Design review of a minibinder against a Paenibacillus copper amine oxidase N-terminal domain-containing protein

The target is a Paenibacillus protein annotated as containing a copper amine oxidase N-terminal domain, and the sequence used may be just one domain of it.

Target sequence: MKFLFELMLSMLMLTNGSTGEPITREDIQAYLTLHHLKYADVKIVNDRSALLVSVKGEHARASILTKSSKNKFVMQPNEYVWKEDEDGISVEQLGEYLCIVIHDKALSHDMDFVNIIYTDDNMVERKDRYYFNGKQALIMPIPKQKEHLVVAIYGNDGFIHDMIKHVPQAWK

The site is a set of strands and adjoining loops near the target's C-terminus, where hydrophobic side chains lie among polar and charged ones. The binder is a helical protein of 72 residues.

Starting binder: MKKLERAFVFLYEELKAGSDEKDIKEKLKKFKLSEEEIDKILAIAKEIVNKLTMGEFLDAMADFLEEYRKSQ

Structure prediction before any mutation:
Amino acid sequence: MKFLFELMLSMLMLTNGSTGEPITREDIQAYLTLHHLKYADVKIVNDRSALLVSVKGEHARASILTKSSKNKFVMQPNEYVWKEDEDGISVEQLGEYLCIVIHDKALSHDMDFVNIIYTDDNMVERKDRYYFNGKQALIMPIPKQKEHLVVAIYGNDGFIHDMIKHVPQAWK
Amino acid sequence: MKKLERAFVFLYEELKAGSDEKDIKEKLKKFKLSEEEIDKILAIAKEIVNKLTMGEFLDAMADFLEEYRKSQ
Repeated sequence: MKFLFELMLSMLMLTNGSTGEPITREDIQAYLTLHHLKYADVKIVNDRSALLVSVKGEHARASILTKSSKNKFVMQPNEYVWKEDEDGISVEQLGEYLCIVIHDKALSHDMDFVNIIYTDDNMVERKDRYYFNGKQALIMPIPKQKEHLVVAIYGNDGFIHDMIKHVPQAWK
Repeated sequence: MKKLERAFVFLYEELKAGSDEKDIKEKLKKFKLSEEEIDKILAIAKEIVNKLTMGEFLDAMADFLEEYRKSQ
């Protein structure tokens, strides 16, 4: 299931756009409102596609919304569902993206940002920071790295509430 | 040692950012570390933080703390 979802995401990210207008955040919000859907984070991955993550209890779901050449929206049928880790947080790789989910709503209000710390191809240590801004989930691009990522989750109190070592899935 | 690895990640990042040592010490008290251990950990971390990657730093701090606790 995950492999097919990631394959579809990869193929959609490589395709050129259509003659219609590019997908916008306003388009996505209108679609969600029309269909009574709530998503914890949304990432536009190209002119036609957005990666969406929703949270329901112990489970998170990744979906792909596409905008066709006729300016119609299609929720792709291949979805991926995963479960929280022991601490009410989950970290999942979705193709070239990393997704962090805070499954407990109360806990999510205490979370501020994530630092992704890694060593790049030139052996230089780098740090990317992403803010939750009230969201229960974060969809972040995976940087090019030599070994693994340290994913550090910080609360509004400036304290590190969780950390994960992540080895990105790759071909070799 | 899992909770302590998180403490070392926090320590690494705060030192790299130039954060106030008083605030670092206060927050380190939330881990299973004695005040003496925190003082020793800070002293060593300050000497090595700019010489190592995150991964190397975590390993060095874990080794140091294990050795220190054995000597007590």

All structures and binding changes described here are computed predictions, not laboratory measurements. Each mutant is built on the best design so far, called the reference, and compared with it. Replacements are always in the binder, and residues numbered above 72 are always the target's.

The mutant p.Phe10Ile + p.Lys30Asn + p.Phe31Gly is computed to be strongly unfavorable. In the starting design, Phe10 on helix 1 rests against the target's Tyr154 and Ile160, while Lys30 on helix 2 and Phe31 in the following loop cover Phe159. The mutant cannot be placed reliably on the target. Smaller side chains probably leave this hydrophobic patch poorly covered, though no single replacement can be blamed.

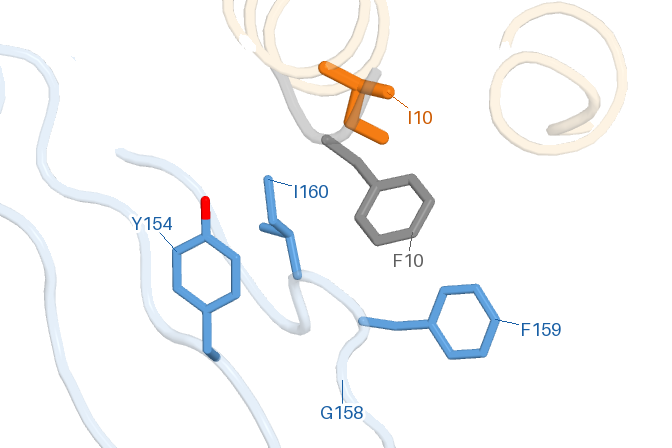
The p.Phe10Ile replacement beside Tyr154, Phe159 and Ile160, with the old side chain gray, the new one orange and target residues blue. Here and below, any dashes link polar atoms that lie close in one sampled model; a bond that most other predictions lack is treated as absent in the text.

On helix 4, p.Gly55Phe is computed to be strongly favorable. Glycine makes no lasting contact, whereas the phenyl ring lies against the target's His148, Leu149, Val150 and Lys165. The binder's Glu5 also settles against Lys165. The ring appears to bury surface that was previously unused, and this mutant becomes the reference.

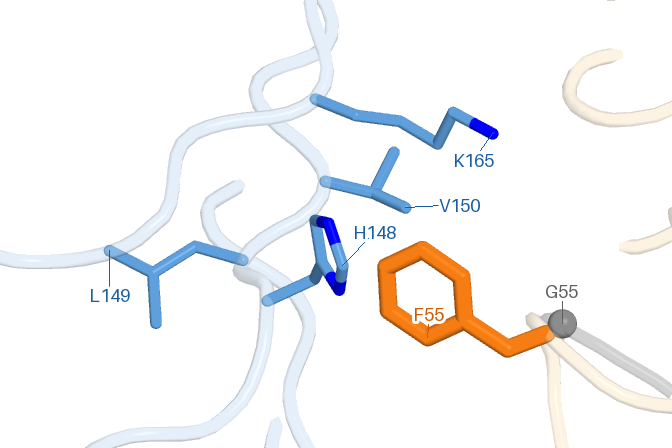
The p.Gly55Phe replacement with target His148, Leu149, Val150 and Lys165.

For p.Val9Trp + p.Glu13Val, both on helix 1, the computed result is strongly unfavorable. Val9 fits against the target's Val150 and Ile160. Glu13 hydrogen-bonds to Asn115 and Tyr154 and forms a salt bridge with Lys127. No dependable binding arrangement emerges for the mutant. Tryptophan may be too bulky, and valine cannot make those polar bonds, so either could be responsible.

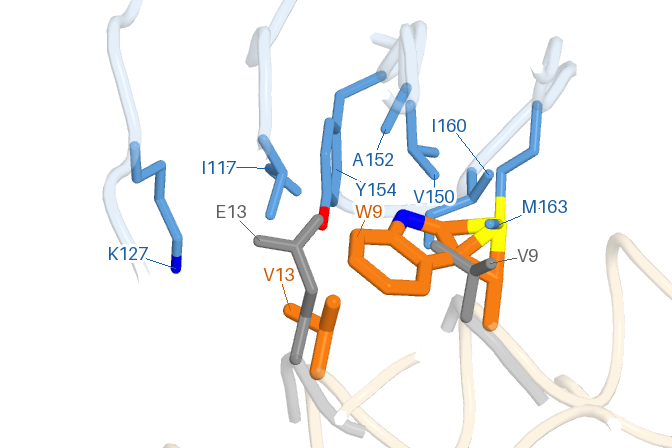
The p.Val9Trp + p.Glu13Val replacements near target Lys127, Val150, Tyr154 and Ile160.

The pair p.Lys30Arg + p.Thr53His is computed to be favorable. Arg30 keeps lysine's contact with the target's Phe159 and adds a salt bridge to Asp157. In the loop before helix 4, Thr53 only grazes Thr119 and Glu125, while histidine hydrogen-bonds to Thr119 and leans on Val124 and Glu125. Either gain could explain the result, and both replacements enter the reference.

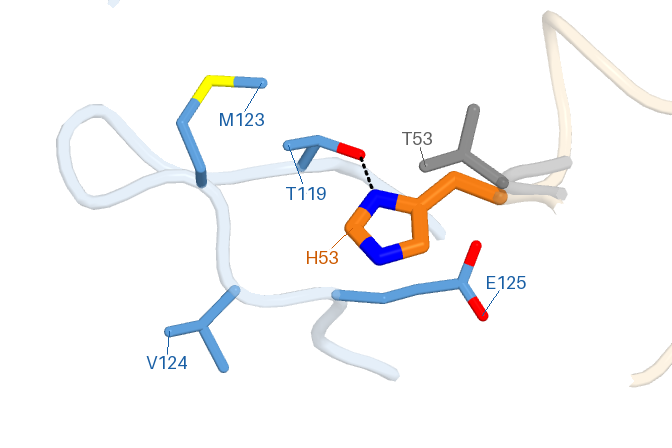
The p.Thr53His replacement with target Thr119, Val124 and Glu125.

Changing helix 1 by p.Glu5Lys + p.Arg6Gln + p.Glu13Ile is computed to be strongly unfavorable. Glu5 normally pairs with the target's Lys165, and Arg6 lies along Ile160 through Met163, hydrogen-bonding to the Ile160 backbone. The model finds no trustworthy placement for the mutant. Likely charge repulsion at position 5, shorter reach at 6 and loss of the carboxylate at 13 are all plausible causes.

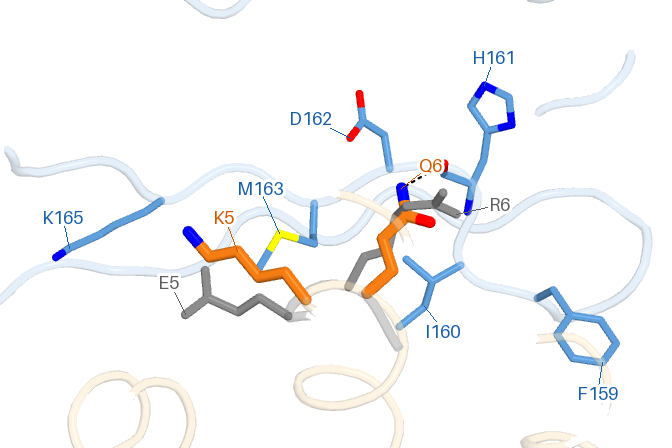
The p.Glu5Lys and p.Arg6Gln replacements near target Ile160 through Met163 and Lys165.

The mutant p.Arg6Lys + p.Lys27Arg is computed to be strongly unfavorable. Lys6 covers less of the target than arginine, and its backbone partner changes from Ile160 to His161. On helix 2, Arg27 still touches Phe159 but bonds to the backbone of Gly158 instead of Asp157. The binder's Val9 loses Val150, and Phe10 loses Phe159 and Ile160, suggesting that helix 1 sits less snugly even though the charges are conserved.

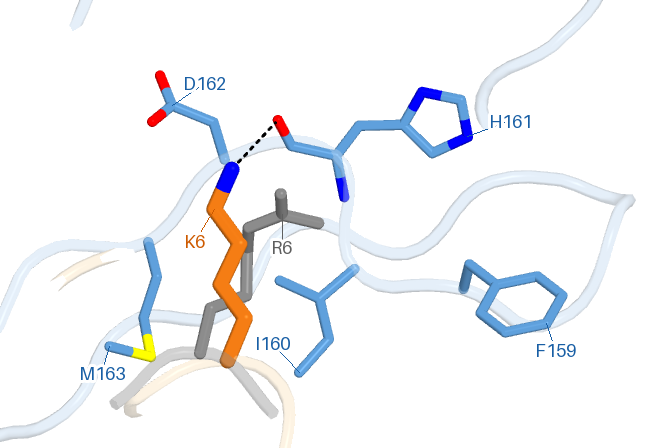
The p.Arg6Lys replacement with target Ile160 through Met163.

With p.Arg6Lys + p.Met54Ile, the computed effect is neutral, and the reference stays. Lys6 again bonds to the target's His161 backbone, but here it spans the same stretch as arginine. On helix 4, Ile54 reproduces methionine's contacts with Ile117 and Val150 and its backbone hydrogen bond to Glu125. The interface is largely preserved, although Glu5 lies less closely against Lys165.

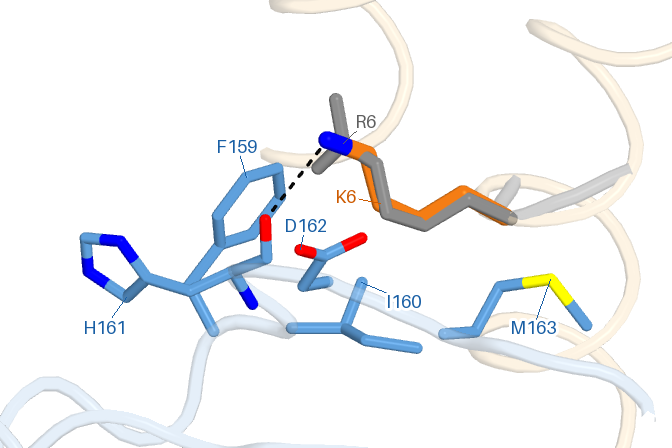
The p.Arg6Lys replacement alongside target Ile160, His161, Asp162 and Met163.

The replacement p.Phe55Arg is computed to be strongly unfavorable. Arginine still reaches the target's His148 and Lys165, but it gives up Leu149 and Val150 and brings a positive charge close to Lys165. Together with the glycine comparison, this suggests that the position needs hydrophobic bulk, and that length alone is not enough.

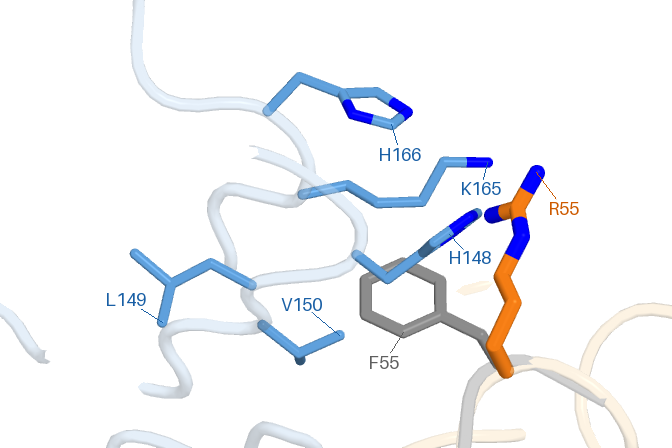
The p.Phe55Arg replacement near target His148, Leu149, Val150 and Lys165.

On its own, p.Arg6Lys is computed to be strongly unfavorable. Lysine again trades the Ile160 backbone bond for one to His161. Elsewhere, the binder's Glu13 loses contact with Ile117, His53 loses its bond to Thr119, and Met54 loses Val150. Arginine's broad guanidinium group may help seat the whole binder. The earlier neutral result suggests that Ile54 can offset this replacement, though the contacts do not reveal how.

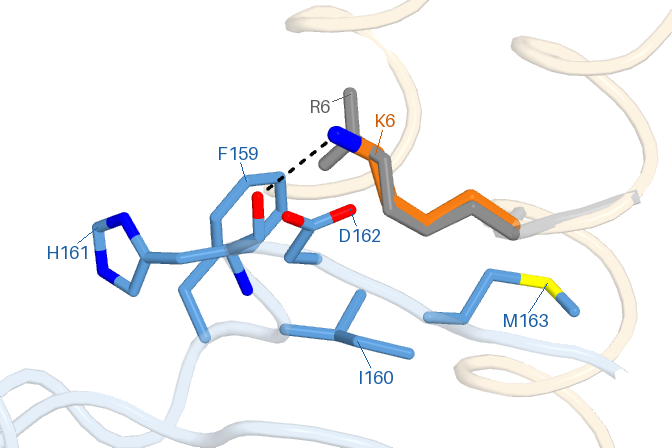
The p.Arg6Lys replacement against target residues Phe159 through Met163.

The combination p.Ala45Gly + p.Met54Ile + p.Leu58Ile is computed to be favorable. Position 45 on helix 3 has no stable target contact with either residue, and position 58 on helix 4 only brushes Val150 before and after. Ile54 keeps methionine's partners. His53 gains closer contact with Thr119, while Glu5 loses some with Lys165. These small shifts neither explain the improvement nor single out a replacement. All three pass into the reference.

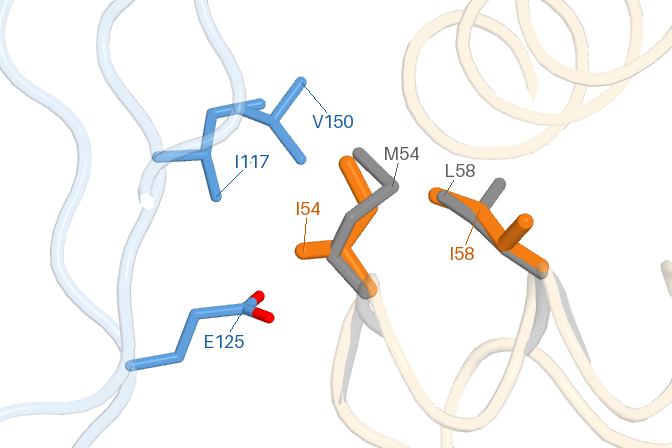
The p.Met54Ile and p.Leu58Ile replacements with target Ile117, Glu125 and Val150.

For p.Arg6Phe + p.Phe10Tyr + p.Arg30Met, the computed outcome is strongly unfavorable. Phe6 loses the target's Ile160, backbone bond included, and Tyr10 no longer touches Tyr154. Met30 stays against Phe159 but cannot form the salt bridge with Asp157, whose backbone bond to the binder's Lys27 also disappears. Nonpolar contact seems a poor substitute for the arginines' polar bonds, although the added hydroxyl at position 10 may contribute too.

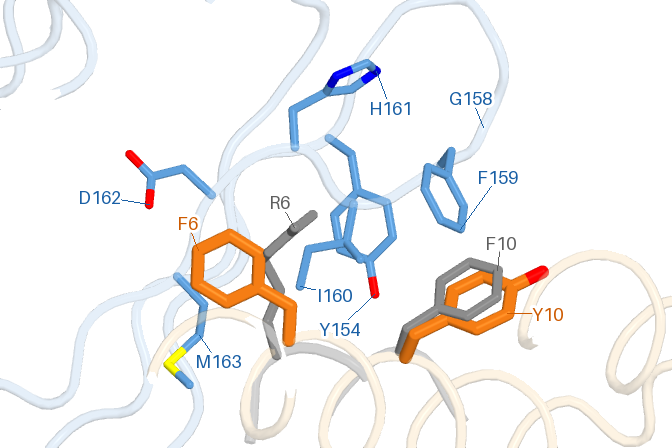
The p.Arg6Phe and p.Phe10Tyr replacements near target Tyr154 and Phe159 through Met163.

On helix 1, p.Tyr12Phe + p.Glu14Met is computed to be neutral, leaving the reference as it is. Phe12 remains against the target's Glu125 without tyrosine's hydrogen bond. Met14 reaches Tyr154, where glutamate had no consistent contact. The hydroxyl may be dispensable, or the methionine may make up for its loss.

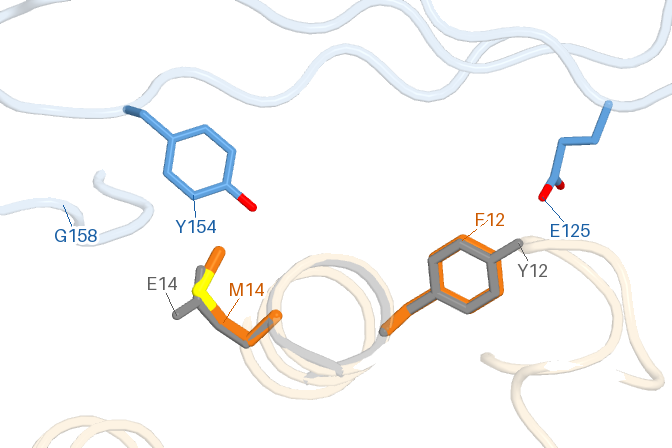
The p.Tyr12Phe + p.Glu14Met replacements with target Glu125 and Tyr154.

The replacement p.Glu13Trp is computed to be strongly unfavorable. Glutamate links the target's Asn115, Tyr154 and Lys127 and touches Ile117, whereas the tryptophan mutant yields no credible complex. A bulky, neutral ring cannot accept those hydrogen bonds or pair with the lysine. This isolated change suggests that losing Glu13 also mattered in the earlier valine and isoleucine mutants.

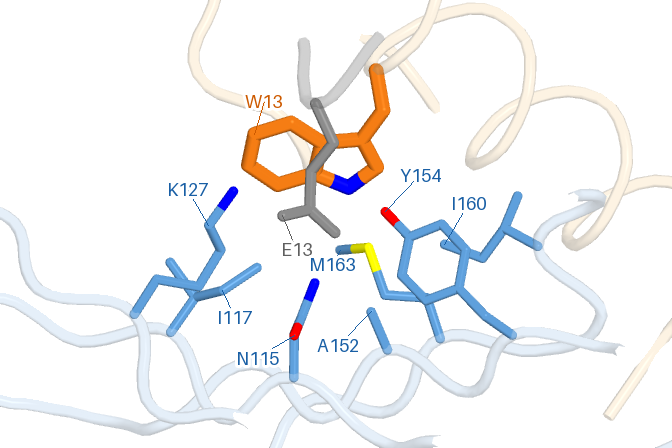
The p.Glu13Trp replacement among target Asn115, Ile117, Lys127 and Tyr154.

Together, p.His53Phe + p.Ile54Phe are computed to be strongly unfavorable. Phe53 touches the target's Met123 in place of histidine's Thr119, Val124 and Glu125. Phe54 keeps Ile117 and Val150 but loses the backbone bond to Glu125, and the binder's Phe55 loses Lys165. The adjacent rings may pull this segment out of position, although their separate effects are unknown.

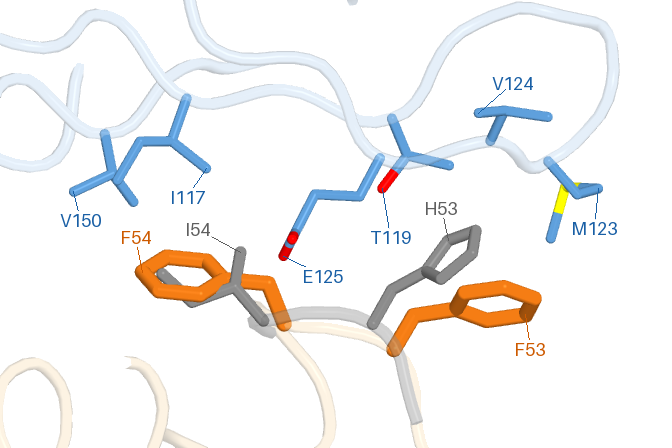
The p.His53Phe + p.Ile54Phe replacements near target Ile117, Thr119, Met123, Glu125 and Val150.

The mutant p.Tyr12Lys is computed to be strongly unfavorable. Tyrosine lies against the target's Glu125 and hydrogen-bonds to it. Lysine, despite its complementary charge, makes no sustained target contact. The binder shifts, with Phe10 losing Phe159 and His53 losing contact with Thr119. Since phenylalanine was tolerated alongside Met14, the ring probably matters more than the hydroxyl.

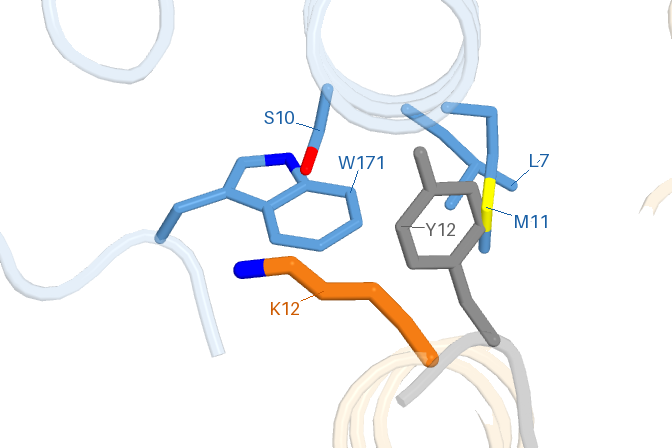
The p.Tyr12Lys replacement, with the old binder overlaid on the new pose, near target Leu7, Ser10, Met11 and Trp171.

The best design overall carries p.Lys30Arg + p.Ala45Gly + p.Thr53His + p.Met54Ile + p.Gly55Phe + p.Leu58Ile. It is computed to be far more favorable than the start, and its interface is predicted with confidence.

Final binder: MKKLERAFVFLYEELKAGSDEKDIKEKLKRFKLSEEEIDKILAIGKEIVNKLHIFEFIDAMADFLEEYRKSQ

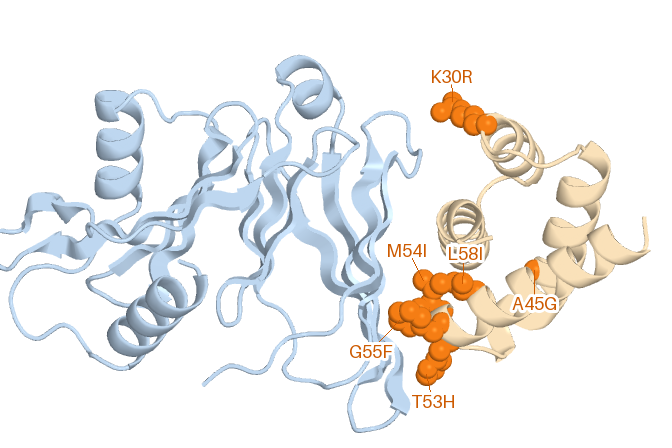
The final complex, with the target pale blue, the binder pale orange and side chains that differ from the start as orange spheres.

For this target, the predictions favor hydrophobic coverage held in place by specific polar bonds. The clearest evidence, from single replacements, supports phenylalanine at binder position 55 against His148 through Val150, and glutamate at 13 facing Asn115, Lys127 and Tyr154. It also supports arginine at 6 along Ile160 through Met163 and an aromatic ring at 12 beside Glu125.

Other preferences rest on combined replacements and are less certain. The predictions favor compact aliphatic residues at binder positions 9 and 54 over Val150, and Phe10 and Phe31 around Phe159. At the edges they favor Lys27 and Arg30 toward Asp157, His53 toward Thr119, and Glu5 toward Lys165. They argue against positive charge near Lys165, lysine at 12, hydrophobic residues at 13 and larger rings at 9 or 54. They also argue against treating lysine as a safe stand-in for Arg6.